The starting design was an 85-residue, four-helix minibinder set against a B box-type domain-containing protein from flowering plants (Mesangiospermae).

Target sequence: MGYICDFCGEQRSMVYCRSDAACLCLSCDQIVHSANALSKRHSRTLLCERCNSQPALVRRVEERISLCQNCDWMGYGSSTSASTHKRQTINCYFGCPSVSELSSKWPFILDSPSGVDLLVSRSWV

Starting binder: GESIFERAIRVQLEILREIADDPDYREAAKRRAEEIERLRRAARTPKAERIGLSILFEMALEMNPKYRPRVERYIRELRRELRAQ

Predicted complex (target, then binder):
Amino acid sequence: MGYICDFCGEQRSMVYCRSDAACLCLSCDQIVHSANALSKRHSRTLLCERCNSQPALVRRVEERISLCQNCDWMGYGSSTSASTHKRQTINCYFGCPSVSELSSKWPFILDSPSGVDLLVSRSWV
Amino acid sequence: GESIFERAIRVQLEILREIADDPDYREAAKRRAEEIERLRRAARTPKAERIGLSILFEMALEMNPKYRPRVERYIRELRRELRAQ
Repeated sequence: MGYICDFCGEQRSMVYCRSDAACLCLSCDQIVHSANALSKRHSRTLLCERCNSQPALVRRVEERISLCQNCDWMGYGSSTSASTHKRQTINCYFGCPSVSELSSKWPFILDSPSGVDLLVSRSWV
Repeated sequence: GESIFERAIRVQLEILREIADDPDYREAAKRRAEEIERLRRAARTPKAERIGLSILFEMALEMNPKYRPRVERYIRELRRELRAQ
């Protein structure tokens, strides 16, 4: 149940917050986690783009997709070309970075259709 | 119906309007009220109300000590109602 943002119910989820037990779009992540000092301490991770229910642990660079361990293994475990694809580790984050600051930390977030849609939407808010 | 989340917003905004009459705290009260309004506008699911209430309780605890007795009474009343549900 992480496909649509748990807070607004409208935008695609991009991150998971363990403290809130919630999958959030980037816009709601900012609103919720800029509210006070305790909210800024919540650990967030990007969501797996395949299952939308678990934290993404790796970025498959060639396929431009962020995956949890299970989806990385099970979705491509039988394919020899997928097993050799370059992977980058995805780490959690804290605080309330702007979308621009997140893009600096995770340049690939702009490659995702959800990430691009969010950036365009926020420009006109 | 007004939900507990909606009432928490209304009461907290009411307190912030009173704080805004004090010149020493006017700008801080206005900024906090804007944050609460952003939460209200974005919160459109039942799960958002649970998350939003948690945030509002934390915001209330961060309020200026001058207004803390009123804020603590408000928090106690809301928590009592949540337990009754």

All structures and binding changes described here are a computational model's predictions, not observations. Residues belong to the binder unless marked as the target's.

Helices 2 and 3 and their connecting loop formed the interface. L39, A42, A43, A48 and I51 gathered around target F7. R44 hydrogen-bonded to that residue backbone to backbone, and K47 formed a salt bridge with target D6. Farther along helix 3, I55, E58, M59 and E62 lay against target V32, L38, A35 and N36, respectively.

## Round 1

With D21G, R32Q and I75L, predicted affinity increased. None of these positions, in helices 1, 2 and 4, held a steady target contact before or after, so the contacts did not explain the gain. The variant became the incumbent, the best design so far.

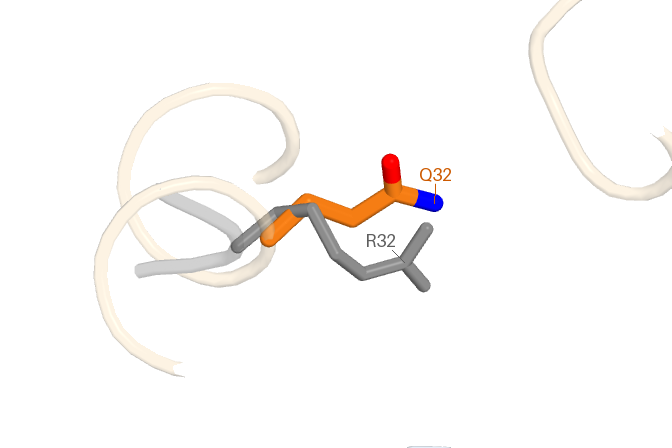
R32Q, with no target residue near enough to draw; close-ups show old side chains gray, new ones orange and target residues blue. These views use one predicted model apiece and draw its polar contacts as dashes; the discussion ignores those that don't recur across predictions.

## Round 2

R38S, A42I and K47R made predicted binding much weaker, and the incumbent stayed. Position 38 still only grazed target I31. I42 reached beyond target F7 to target C28 and I31, possibly crowding a space suited to alanine. R47 kept the salt bridge to target D6 but no longer rested on target A22.

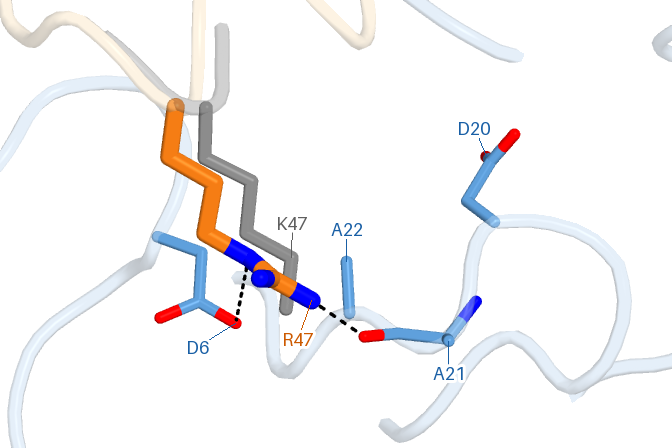
K47R with target D6, D20, A21 and A22.

## Round 3

L13R and V71A were predicted to stabilize the complex, and both were carried forward. Neither position, in helices 1 and 4, touched the target steadily, so the effect was presumably indirect. Elsewhere, E62 gained packing against target L38, R79 a hydrogen bond to target H42, and L82 packing against target D20. R50 lost its bond to the backbone of target D20.

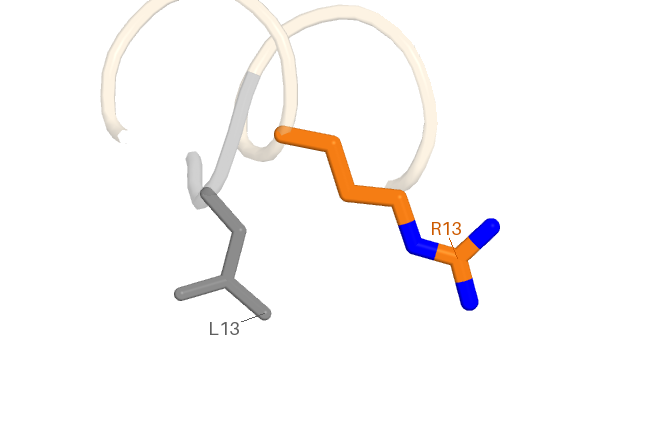
L13R, with the old binder laid onto the new pose and no target residue in range.

## Round 4

Under E35F, L39V and M59L, the modelled interface deteriorated sharply, and the variant was dropped. F35 gave up glutamate's packing on target A35 and merely brushed target I31. The shorter V39 traded target I31 and V32 for target F7, while L59 scarcely reached methionine's partners, target A35 and N36. Greasy side chains apparently also needed the right reach and shape.

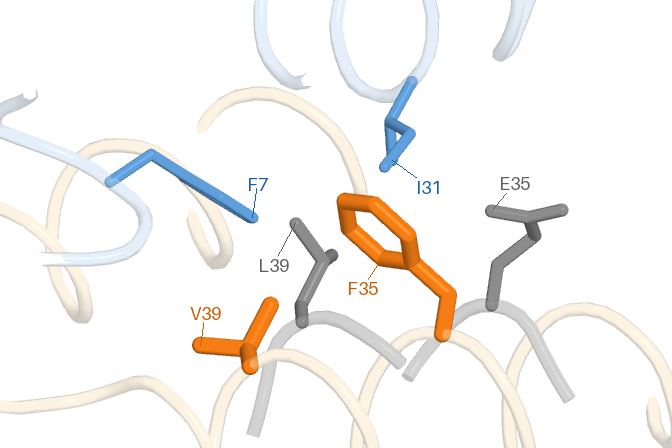
L39V and E35F with target F7 and I31, the old binder laid onto the new pose.

## Round 5

A8G, I55Q and R79Q sharply decreased predicted affinity, leaving no trustworthy pose, and were discarded. A8 had made no steady contact, I55 had rested on target V32, and R79 had bonded to target H42. Placing a polar amide against valine was a plausible cost, though it was not tested alone.

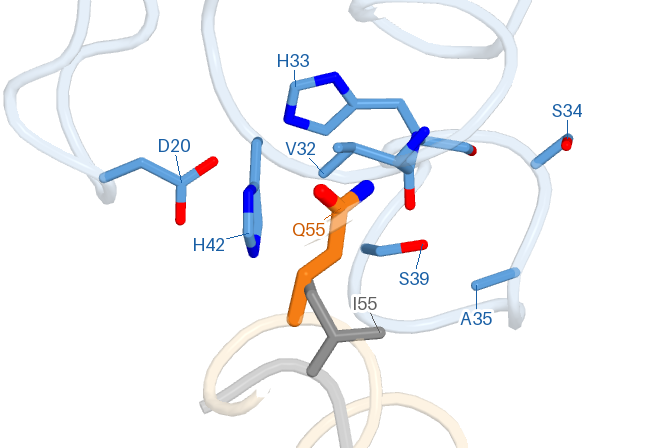
I55Q near target V32, A35 and S39, the variant laid onto the earlier pose.

## Round 6

A8G and S54N left predicted binding essentially unchanged, so the incumbent stood. G8 stayed off the target, and N54 skimmed target D20 and H42 where serine had skimmed only the former. T45 and R50 gained backbone hydrogen bonds, while the R79 bond and some K47 and E62 packing disappeared. A8G thus seemed an unlikely cause of the previous loss.

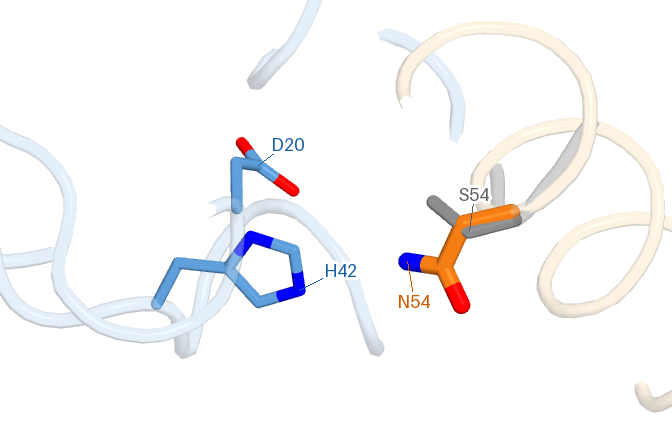
S54N with target D20 and H42.

## Round 7

K30R, P69D and R79Q were predicted to destabilize the complex and were not kept. Positions 30 and 69 had no steady contacts either way. Q79 lost the bond to target H42, and A42 and M59 slipped off target I31 and A35. Because R79Q here allowed a pose, I55Q became the main suspect in round 5.

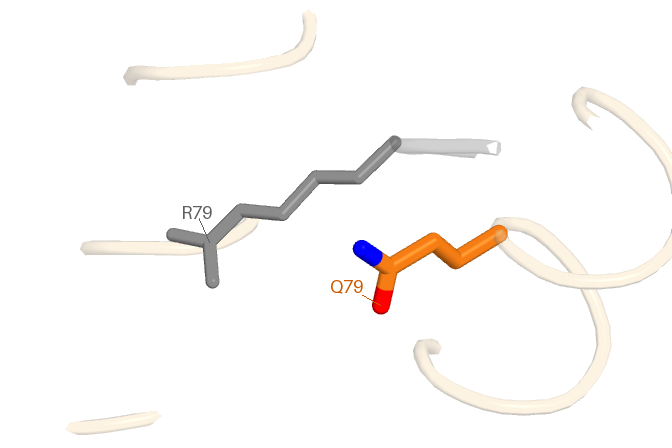
R79Q, with the old binder laid onto the new pose and no target residue close enough to show.

## Round 8

With T45R and G52D, predicted binding was far weaker and the binder could not be placed reliably. The incumbent remained. T45, in the loop, had packed on target D6 and bonded to its backbone, while G52 had lightly touched target F7. Arginine may have disrupted the loop's fit, or aspartate may have put a charge beside the aromatic ring.

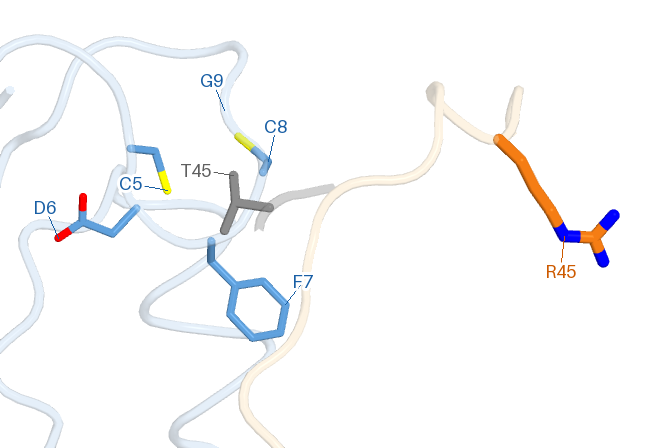
T45R near target D6, F7 and C8, the variant laid onto the earlier pose.

## Round 9

After E35S and A43T, the modelled interface deteriorated, and both were set aside. The short S35 kept only a glancing contact with target A35. The branched T43 hardly met target F7, where alanine had packed, and T45 lost its packing on target D6. Both mutations seemed to loosen the fit.

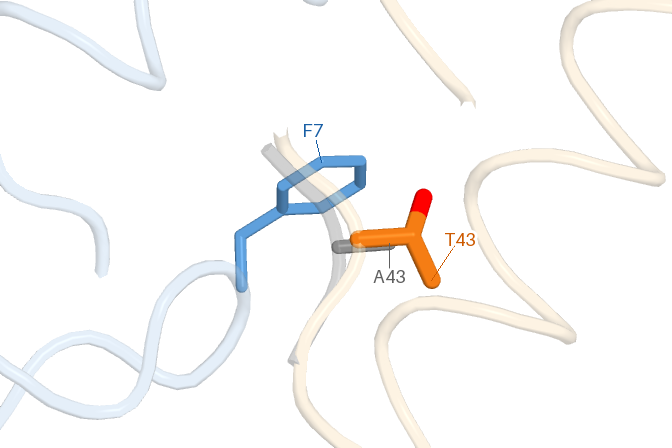
A43T with target F7.

## Round 10

R44Y, I55R and R79V were predicted to destabilize the complex severely, with no dependable pose, and were rejected. R44 had packed on target C8, and its backbone bond to target F7 did not in principle require arginine. V79 could not reproduce the side-chain bond to target H42. R55 brought a charge to the hydrophobic spot at target V32, a likely liability.

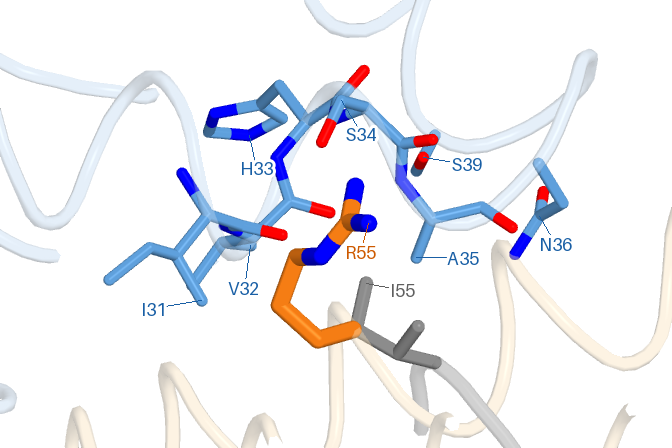
I55R near target I31, V32 and A35, the variant laid onto the earlier pose.

## Round 11

Predicted affinity fell steeply with L39M, A43S and E58R, and the pose became uncertain. The incumbent held. L39 and A43 had supplied nonpolar packing around target I31, V32 and F7. E58 had packed on target L38 and hydrogen-bonded to target H42 and the backbone of target S39. Arginine, a donor, would poorly replace that acceptor.

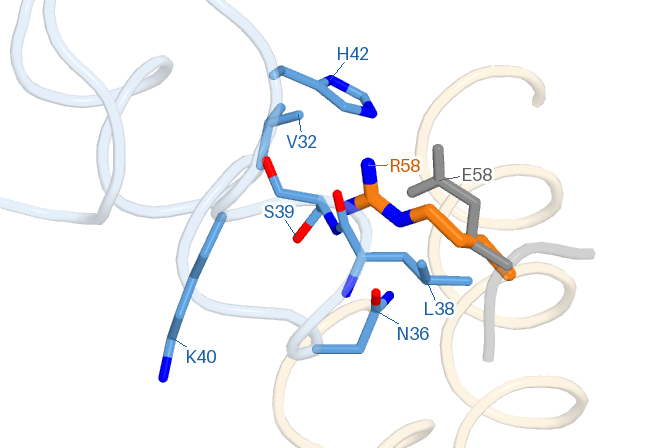
E58R near target L38, S39 and H42, the variant laid onto the earlier pose.

## Round 12

E34R, I55E and M59F gave much weaker predicted binding and no credible pose, so none was retained. E34 had lacked steady contacts. Phenylalanine may have been too rigid to follow M59 along target A35 and N36. E55 again set a polar group against target V32, consistent with a need for hydrophobic packing there.

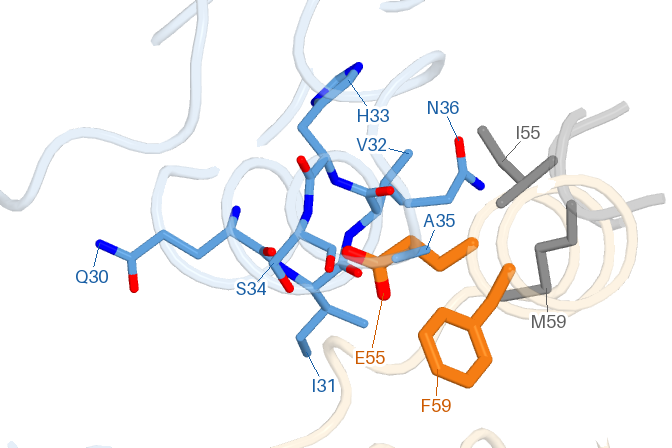
I55E and M59F near target V32, A35 and N36, the variant laid onto the earlier pose.

## Round 13

With E58Q, L61W and E62A, the modelled interface deteriorated greatly, and no pose could be trusted. The incumbent was kept. All three original residues had packed on target L38, and E62 had also bonded to the backbone of target A37 and L38. Alanine removed that carboxylate, glutamine neutralized the one at 58, and tryptophan added bulk. Their shares could not be separated.

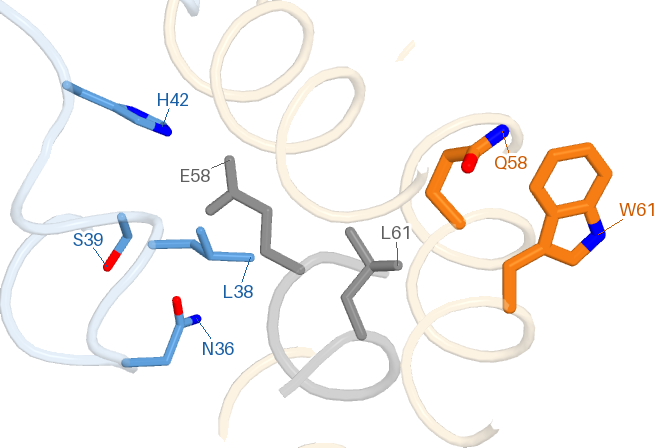
L61W and E58Q near target L38, S39 and H42, the variant laid onto the earlier pose.

## Round 14

R44N, I51Y and L82S greatly decreased predicted affinity, left the placement unresolved and were dropped. I51 had fitted against target F7 and D20, where tyrosine may have been too large. The shorter, polar N44 and S82 may also have given up packing on target C8 and D20, respectively.

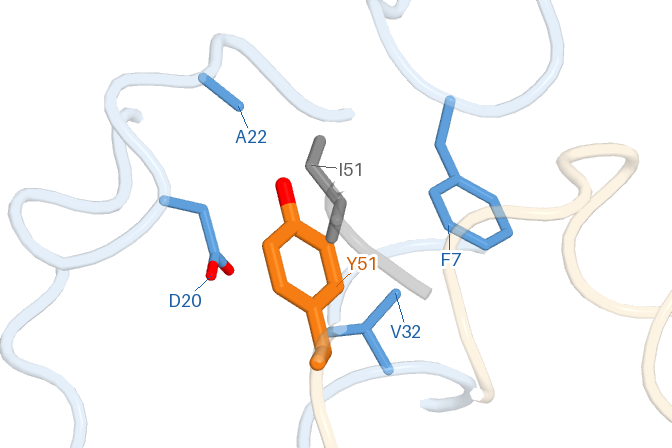
I51Y near target F7, D20, A22 and V32, the variant laid onto the earlier pose.

## Round 15

A48V and E58L were predicted to destabilize the complex heavily, without a reliable pose, and were not adopted. Valine added branching where A48 had sat against target F7. Leucine might still pack on target L38, but its side chain could not make glutamate's bonds to target S39 and H42.

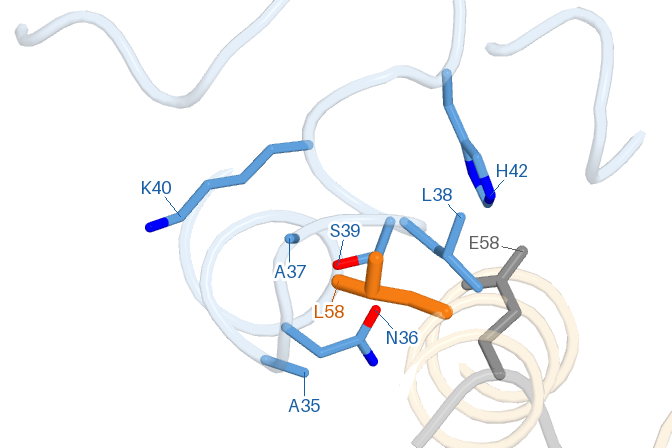
E58L near target L38, S39 and H42, the variant laid onto the earlier pose.

## Round 16

For A42L and R83W, predicted binding was far weaker, and the incumbent stayed. L42 kept alanine's partners, target F7 and I31. W83 packed on target R18 and A21 and bonded to the backbone of the former, where arginine had only grazed the latter. However, T45 and M59 lost packing on target D6 and A35, suggesting that added bulk shifted the binder.

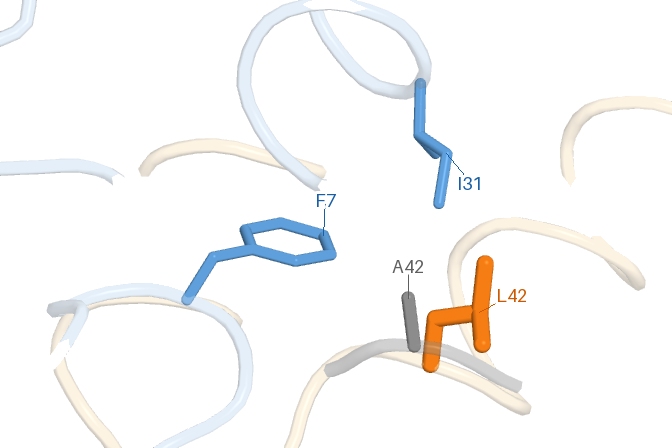
A42L with target F7 and I31.

## What the predictions favor

The best design came from round 3 and had a confidently modelled interface. It carried L13R, D21G, R32Q, V71A and I75L, all at positions without steady target contact.

Final binder: GESIFERAIRVQREILREIAGDPDYREAAKRQAEEIERLRRAARTPKAERIGLSILFEMALEMNPKYRPRAERYLRELRRELRAQ

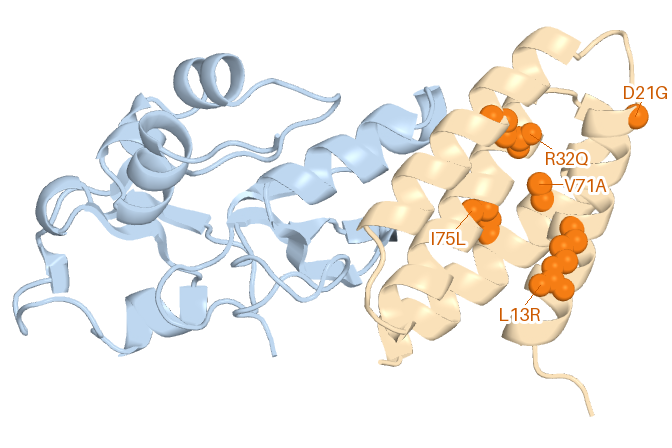
The final complex, with the target pale blue, the binder pale orange and side chains that differ from the start as orange spheres.

Because mutations always came in groups, preferences at single positions remain inferences. Around target F7, the predictions favor small residues at 42, 43 and 48, with isoleucine at 51. Beside them, they favor T45 and K47 against target D6, and the backbone bond from position 44 to target F7.

Target I31, V32 and A35 appear to want well-fitted aliphatic packing from L39, I55 and M59, supported by E35. The stretch from target N36 to H42 appears to want hydrogen-bond acceptors, supplied by E58 and E62, with L61 covering target L38. The bond from R79 seems less essential.

The predictions argue against adding bulk around target F7, placing polar or charged groups at 55, and removing the helix 3 carboxylates at 58 and 62, even when a variant gains contacts elsewhere.